Student: The target is a Zn-ribbon domain-containing OB-fold protein from Bacillales: MEALKILPTPTIETQIFWDACQQEKLLVQQCKECEHVQFYPRLMCTNCSSREVGWIESSGFAKVVTYTIVHRPILPAYQKEAPYILAVVQLEEGPTMMTNIVNCNHDSIKCGLQVKVLFQDWEKGFLVPVFEPI

The starting minibinder is: ASISEIIEALGQGFLYGIRPNDLERYIEYLEELFEEARRQPFDPRALAIFLEVAIDHVEAQYPLGNRQVRRLLRLLRRFLRELREEIERQRRRA

Here is the predicted structure of the unmutated complex.
């Protein structure tokens, strides 16, 4: 019996984000009052507490802030993909996010590496954002 | 428990979401990993960055009125504080 990856369960706050991922678009939030950009979807701006938060499309360009190479994944569904790169990236628009780096020689991964988003089918056509070297 | 295992556990919980009924077991698992990590040499800097992002995610995406969510945040914040203290100790020795 083969283990399956656990797919995200969209919430009210994240539904717009995940719907956009299925169209290969990475959304971030921008406050309409103070223009602060944030990644993890919220009902309020983390800078000024305004509820006037909108969605904008990210360019998808980012840089690696930190990373680790996972040799012994906890989840059975990821054991065949090991070793893989788990990273925090900083989007061009400012916010950070946790993600995977793919299509990258493990000798080439470094802090500051320039990367761009791509959308990867994790199960049954569900697209998830990951990043690859430019 | 290696740093990589802790970071993967954080990635598991926050890239894909944890169902509320699983949260207590997830917290207990993280507690075990953090305790094991304290016994091993490690570079705390990368883990601290991952924890900062994880805390931001929990604050954004989980209901803070939930007792187990608050318990998770306390655990993550306590470990981050310990990592920051270790980073400062390493800085003073350099």
């Amino acid at each position: 019996m083969e283990a399956l990856k656990i797919l995200p369960t969209p919430t009210i706050e994240t539904q717009i984000f995940w719907d956009a991922c299925q169209q290969e678009k990475l959304l971030v939030q921008q406050c309409k009052e103070c223009e602060h950009v944030q990644f993890y979807p919220r009902l309020m701006c983390t800078n000024c507490s305004s509820r006037e938060v909108g969605w904008i499309e990210s360019s998808g360009f980012a840089k690696v802030v930190t990373y680790t190479i996972v040799h012994r994944p906890i989840l059975p569904a990821y054991q065949k993909e090991a070793p893989y790169i788990l990273a925090v990236v900083q989007l061009e628009e400012g916010p950070t996010m946790m993600t995977n780096i793919v299509n990258c020689n493990h000798d080439s991964i470094k802090c500051g590496l320039q990367v761009k988003v791509l959308f990867q089918d994790w199960e049954k056509g569900f697209l998830v954002p990951v990043f690859e070297p430019i | 428990a290696s740093i990589s295992e802790i970071i993967e556990a954080l990635g598991q919980g926050f890239l894909y979401g944890i169902r509320p009924n699983d949260l207590e077991r997830y917290i207990e698992y993280l507690e075990e990993l953090f305790e094991e990590a304290r016994r091993q040499p490690f570079d705390p800097r990368a883990l601290a960055i991952f924890l900062e992002v994880a805390i931001d995610h929990v604050e954004a995406q989980y209901p803070l009125g939930n007792r187990q969510v608050r318990r998770l945040l306390r655990l993550l914040r306590r470990f981050l504080r310990e990592l920051r203290e270790e980073i400062e100790r390493q800085r003073r020795r350099a």

Tutor: All structures and binding outcomes here are computed predictions, not measurements.

Student: The first step swaps binder Glu5 to Arg and Ala46 to Pro. Is that beneficial, detrimental or neutral?

Tutor: Beneficial, as predicted, so this becomes the working design. In helix 1, position 5 stops grazing target Ile74, while binder Glu8 gains contact with target Pro73 and a hydrogen bond to Ile74's backbone. Position 46, in helix 4, still brushes target Thr66. Neither swap can be credited alone.

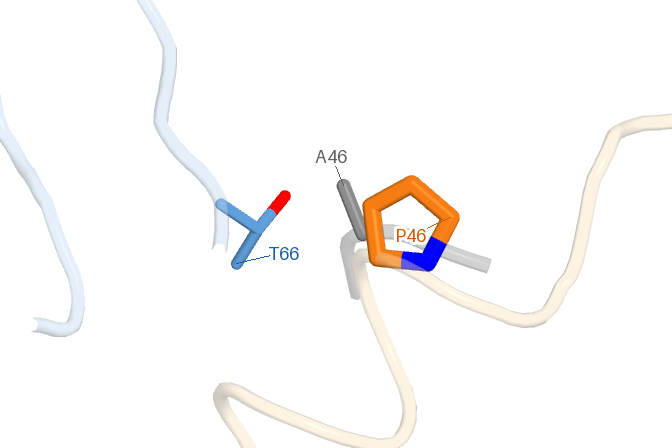
Ala46 to Pro beside target Thr66, with the old side chain gray, the new orange and target residues blue. Only one of the repeated predictions is pictured each time, with dashes for its possible hydrogen bonds; the text counts only contacts that most of the models share.

Student: Does binding get worse or better with Gln12 to Phe?

Tutor: Better, the prediction says, and the swap stays. This helix 2 position gives up target Ile74 and a hydrogen bond to Tyr84, but keeps Leu75, which may prefer a nonpolar neighbor. Binder Glu8 now bonds to that tyrosine.

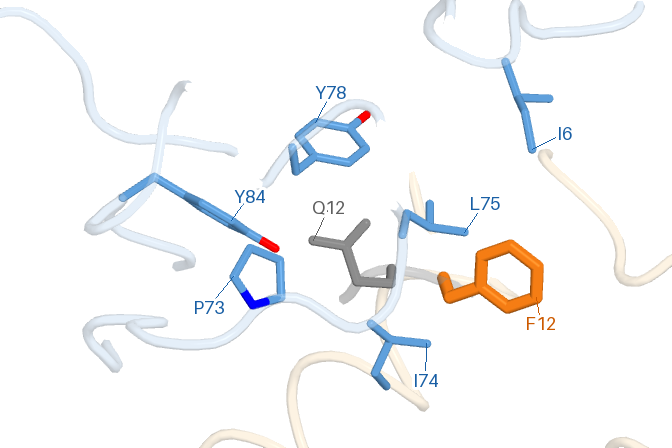
Gln12 to Phe near target Ile74, Leu75 and Tyr84.

Student: Tell me whether Phe12 to Ile with Phe50 to Ala affects binding.

Tutor: It seems to: predicted binding weakens greatly, and no reliable pose emerges. Binder Phe50, in helix 4, had nestled against target Thr66, Tyr67, Leu86, Ala87, Val88 and Met98. Alanine probably cannot fill that largely hydrophobic patch, though Ile12 may share the blame. Both are dropped.

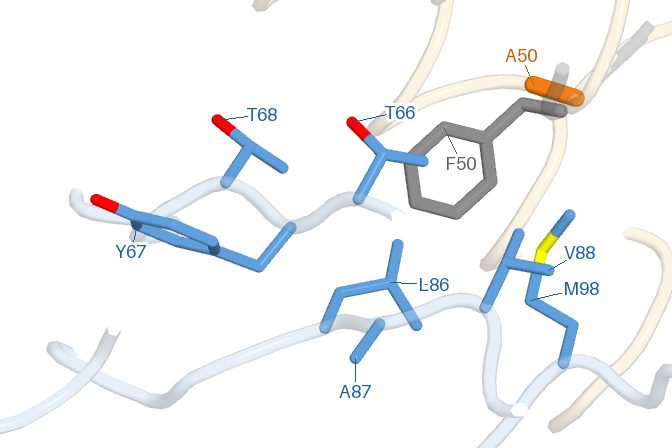
Phe50 to Ala among target Tyr67, Leu86, Val88 and Met98.

Student: Is Tyr16 to Ile likely to make the binder stickier?

Tutor: No, it is predicted to be less sticky, so tyrosine stays. This helix 2 position trades target Trp122 for Ile6 and Tyr78, perhaps losing useful aromatic packing.

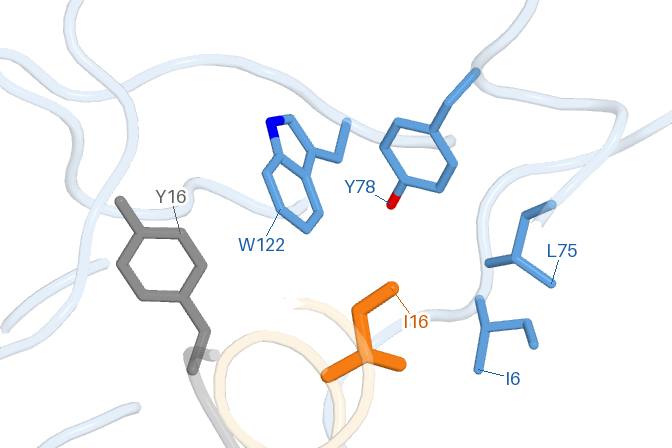
Tyr16 to Ile, overlaid on the new pose, near target Ile6, Tyr78 and Trp122.

Student: How would you label Ala60 to Ser with Arg78 to Glu?

Tutor: Beneficial, by prediction; both join the working design. In helix 4, Ser60 keeps target Tyr40, leaves Arg42 and hydrogen-bonds to Pro41's backbone, plausibly through its new hydroxyl, while binder Gln61 loses its bond there. Position 78, in helix 5, makes no lasting contact either way. Binder Phe12 also moves from target Leu75 onto Leu86, Met98 and Thr99, so the source of the gain is uncertain.

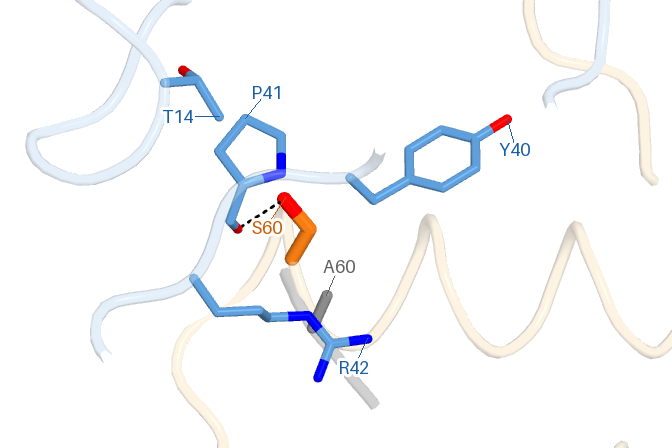
Ala60 to Ser beside target Tyr40, Pro41 and Arg42.

Student: Is binding worse or better with Glu8 to Ala and Leu15 to Arg?

Tutor: Worse, as modelled, so neither stays. Ala8 touches target Val70 but loses glutamate's hydrogen bonds to Tyr84 and the backbone of Ile74 and Leu75. In helix 2, Arg15 reaches target Asn100 and Trp122, whereas the working design's leucine has no stable partner.

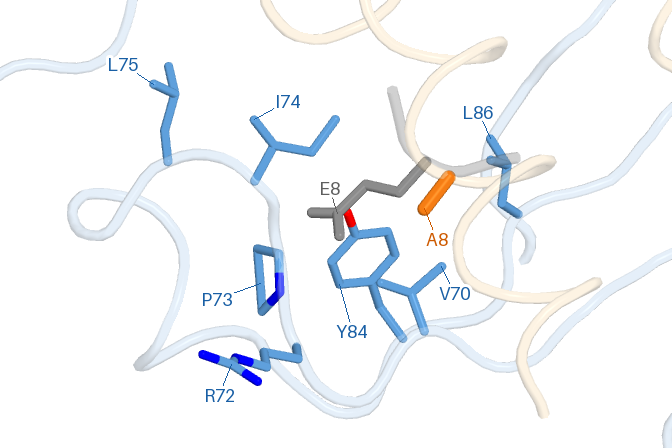
Glu8 to Ala near target Val70, Ile74, Leu75 and Tyr84.

Student: Does Leu15 to Arg with Ile18 to Val affect binding?

Tutor: Apparently: computed binding weakens, and both are discarded. Arg15 forms a salt bridge with target Glu81, and the binder's loop residue 18 now grazes target Ile6. However, binder Phe12 leaves target Leu86, Met98 and Thr99, which may outweigh those gains.

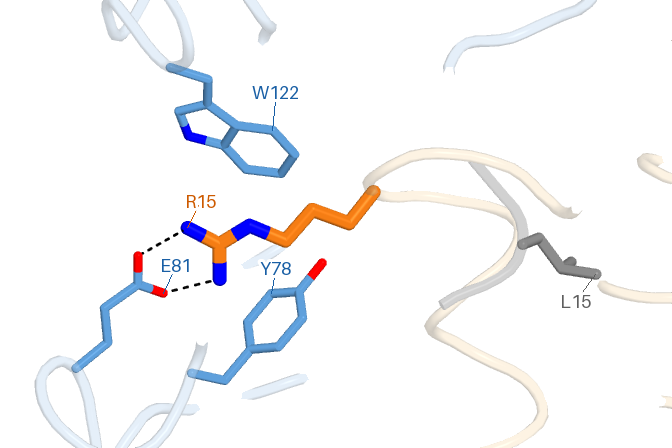
Leu15 to Arg, overlaid on the new pose, near target Tyr78, Glu81 and Trp122.

Student: Would Ala9 to Tyr with His57 to Phe make it stickier?

Tutor: No, less sticky in the prediction, so neither is kept. Tyr9, in helix 1, leans more fully on target Ile74. Phe57, in helix 4, meets target Tyr40 as histidine does, but lacks its polar nitrogens. Binder Phe12 again leaves its patch, a possible cost.

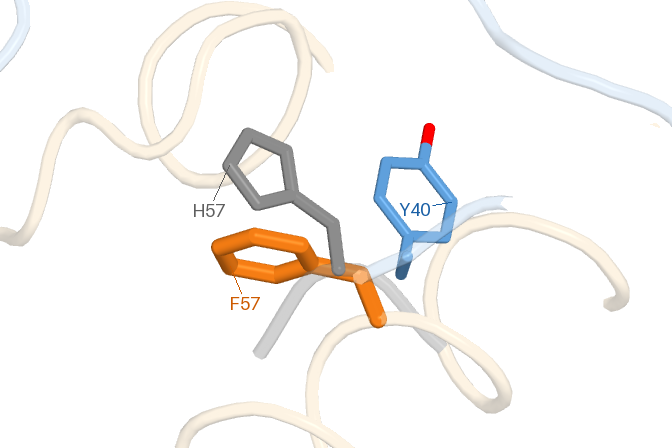
His57 to Phe against target Tyr40.

Student: Choose a label for Glu8 to Ala with Ala9 to Tyr.

Tutor: Detrimental, as computed; both are dropped. Tyr9 rests on target Ile74 and Ala8 on target Val70, but that packing apparently cannot replace glutamate's hydrogen bonds.

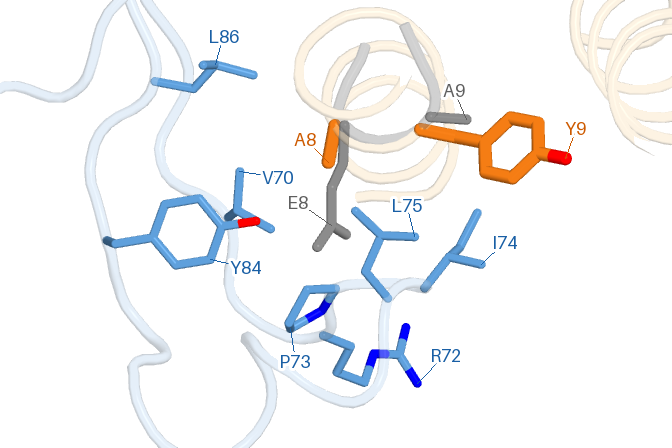
Glu8 to Ala and Ala9 to Tyr near target Val70, Ile74 and Tyr84.

Student: Is Ser4 to Glu with His57 to Phe worse or better?

Tutor: Worse, by prediction, so the working design stands. In helix 1, little Ser4 hydrogen-bonds to target Thr68 and Ile69's backbone. The longer glutamate bonds instead to the backbone of target His71 and Arg72, while Phe57 keeps target Tyr40. Either swap could be responsible.

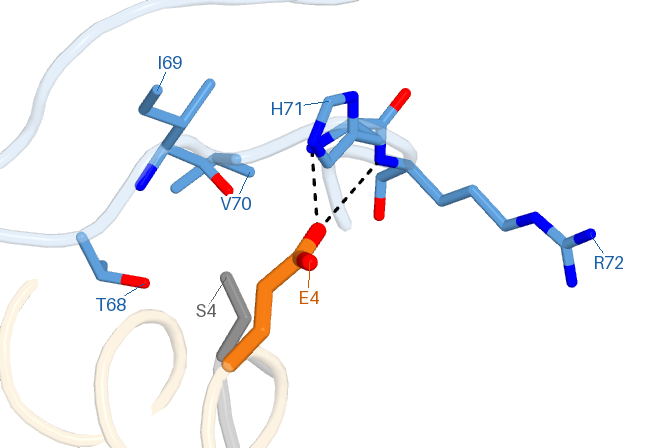
Ser4 to Glu near target Thr68, Ile69, His71 and Arg72.

Student: Tell me whether Gly13 to Leu with Leu15 to Arg matters.

Tutor: It seems to: modelled binding weakens sharply, and neither stays. Gly13, in helix 2, skims target Leu75 and Tyr78, whereas leucine finds no lasting partner. Arg15 pairs with target Glu81, but binder Ser4 loses its hydrogen bonds. The added bulk may disturb how the helices sit.

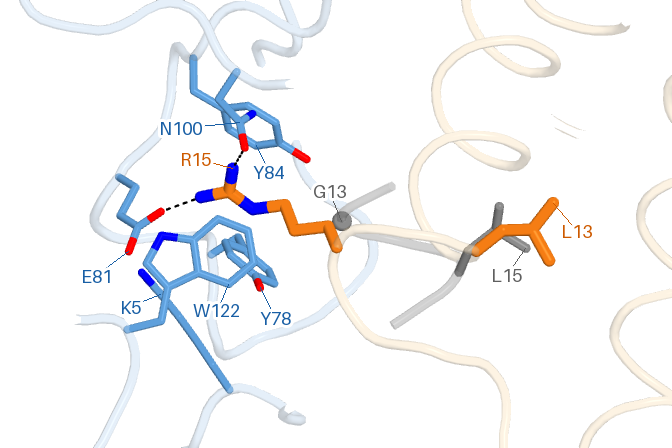
Gly13 to Leu and Leu15 to Arg, overlaid on the new pose, near target Tyr78 and Glu81.

Student: Is Phe14 to Val with Leu15 to Arg likely to be stickier?

Tutor: No, weaker binding is expected, and both are set aside. Position 14, in helix 2, exchanges target Ile74 and Leu75 for Tyr40 and Met98, while Arg15 bonds to target Asn100. Removing the large ring from the target's hydrophobic loop may contribute.

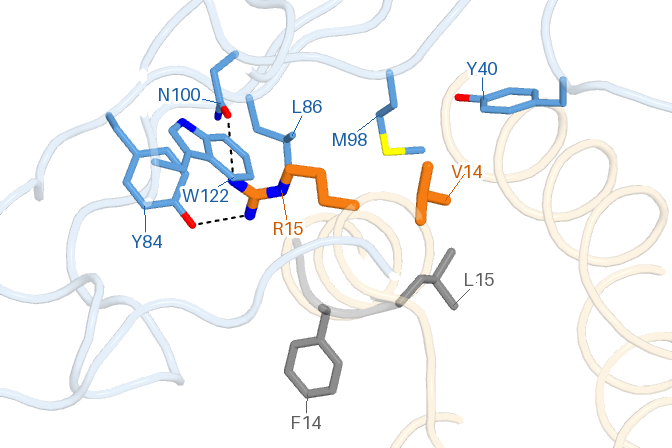
Phe14 to Val and Leu15 to Arg, overlaid on the new pose, near target Tyr40, Met98 and Asn100.

Student: Which label fits Leu15 to Arg with His57 to Phe?

Tutor: Strongly detrimental, as predicted; neither is kept. Arg15 reaches target Asn100 and Trp122, and Phe57 retains target Tyr40. The cost may lie elsewhere: binder Ser4 loses its bond to target Ile69, and binder Phe12 loses target Leu86 and Met98.

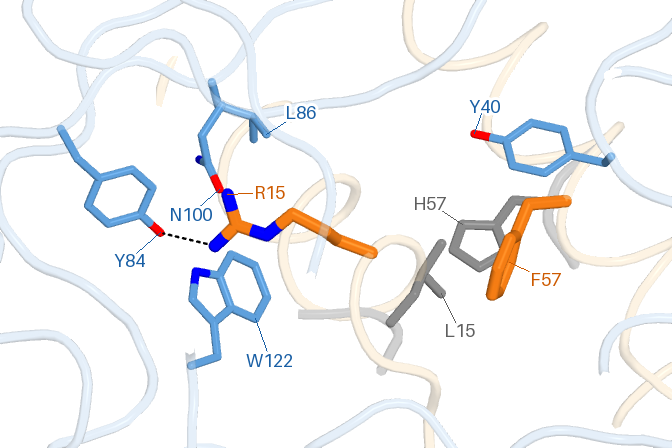
Leu15 to Arg and His57 to Phe, overlaid on the new pose, near target Tyr40, Asn100 and Trp122.

Student: Does binding get worse or better with Leu10 to Gln and Phe14 to Met?

Tutor: Far worse, as modelled, so both go. Position 10, in helix 1, loses its light touch on target Met98, and position 14 releases target Ile74 and Leu75. The binder shifts, perhaps because these hydrophobic side chains had helped seat it.

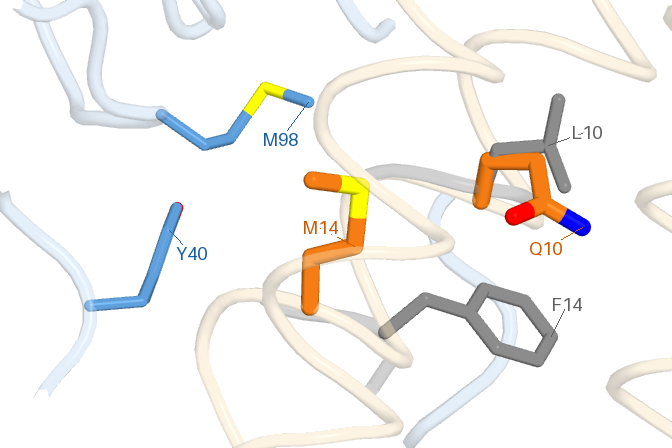
Leu10 to Gln and Phe14 to Met, overlaid on the new pose, near target Tyr40 and Met98.

Student: Does Leu15 to Arg alone affect binding?

Tutor: It appears to: predicted binding weakens, so leucine stays. Arginine gains target Tyr78, Tyr84, Asn100 and Trp122, plus the Glu81 salt bridge. Yet binder Phe12 loses target Leu86, as in every Arg15 variant, suggesting that the new contacts displace more valuable packing.

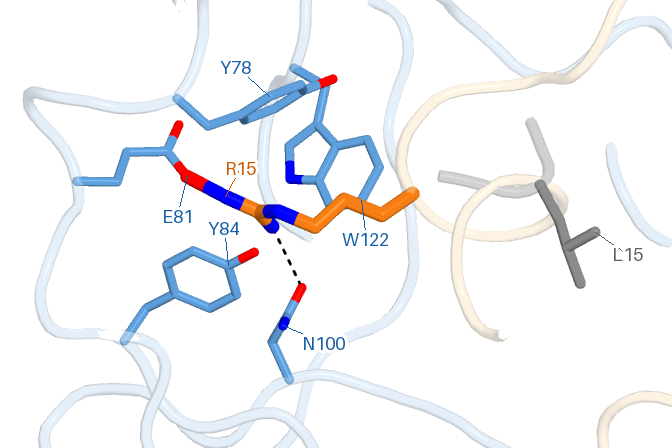
Leu15 to Arg, overlaid on the new pose, near target Glu81, Asn100 and Trp122.

Student: Is Glu8 to Ala alone likely to make it stickier?

Tutor: No, far less sticky by prediction, so glutamate stays. Alanine reaches target Val70 but has no carboxylate to accept hydrogen bonds from Tyr84 and the loop backbone, probably the main loss. The contacts don't establish why the pairs containing this swap suffer less.

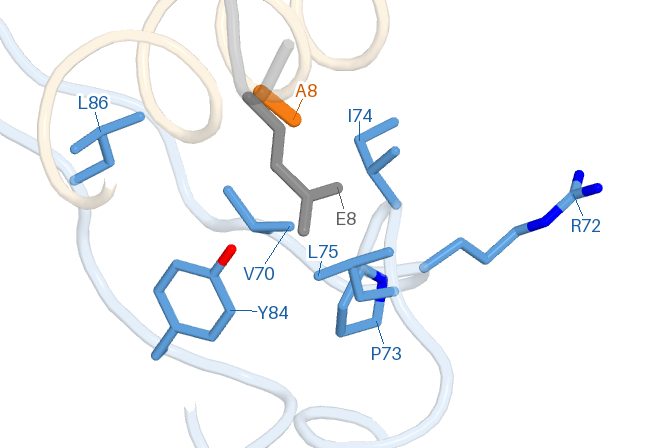
Glu8 to Ala beside target Val70, Ile74, Leu75 and Tyr84.

Student: Is Ile7 to Leu with Asp56 to Thr beneficial, detrimental or neutral?

Tutor: Highly detrimental, as computed, and both are dropped. Leu7, in helix 1, keeps target Thr68 but loses Leu86. In helix 4, uncharged Thr56 keeps target Tyr40 but loses the salt bridge and backbone hydrogen bond with Arg42. Both shape and charge may matter.

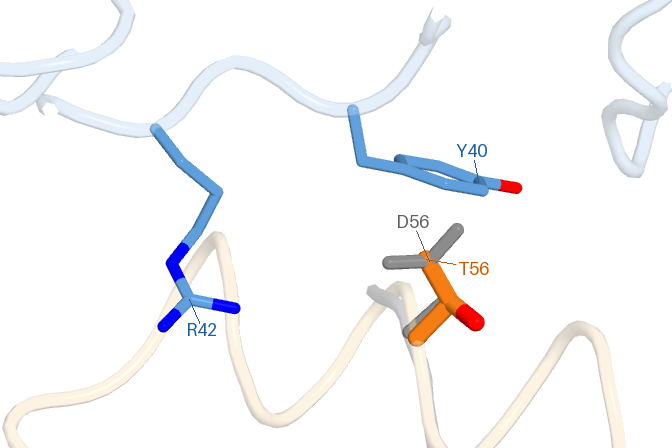
Asp56 to Thr beside target Tyr40 and Arg42.

Student: Which design comes out best overall?

Tutor: The one carrying Glu5 to Arg, Gln12 to Phe, Ala46 to Pro, Ala60 to Ser and Arg78 to Glu. It is predicted to bind far better than the start, with a confidently modelled interface: ASISRIIEALGFGFLYGIRPNDLERYIEYLEELFEEARRQPFDPRPLAIFLEVAIDHVESQYPLGNRQVRRLLRLLREFLRELREEIERQRRRA

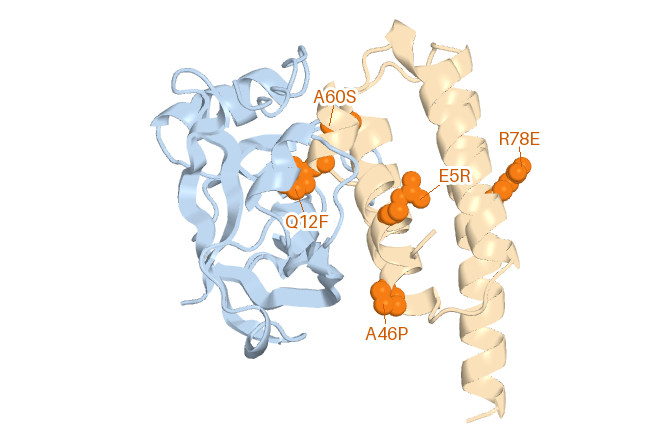
The final complex, with the target pale blue, the binder pale orange and changed side chains as orange spheres.

Student: What does this target want from a binder?

Tutor: The predictions favor a hydrophobic center. Binder Phe12, Ile49, Phe50 and Val53 cover the target's strands around Leu86, Val88 and Met98, with binder Ile7 alongside. Aromatic rings also seem suited to binder position 14, against target Ile74 and Leu75, and position 16, against target Trp122.

Around that center, they favor well-placed polar groups: Glu8 for target Tyr84 and the nearby loop backbone, Asp56 for target Arg42, and small hydroxyls at positions 4 and 60 for the target's backbone. Single swaps support Glu8, Phe12 and Tyr16; the rest is inferred from paired swaps or contacts.

They disfavor arginine at binder position 15, alanine at 8, and the combinations that shrink Phe50, enlarge Gly13 or replace Phe14, Asp56 or His57. Above all, they favor preserving the existing packing and hydrogen bonds over adding contacts that disturb them.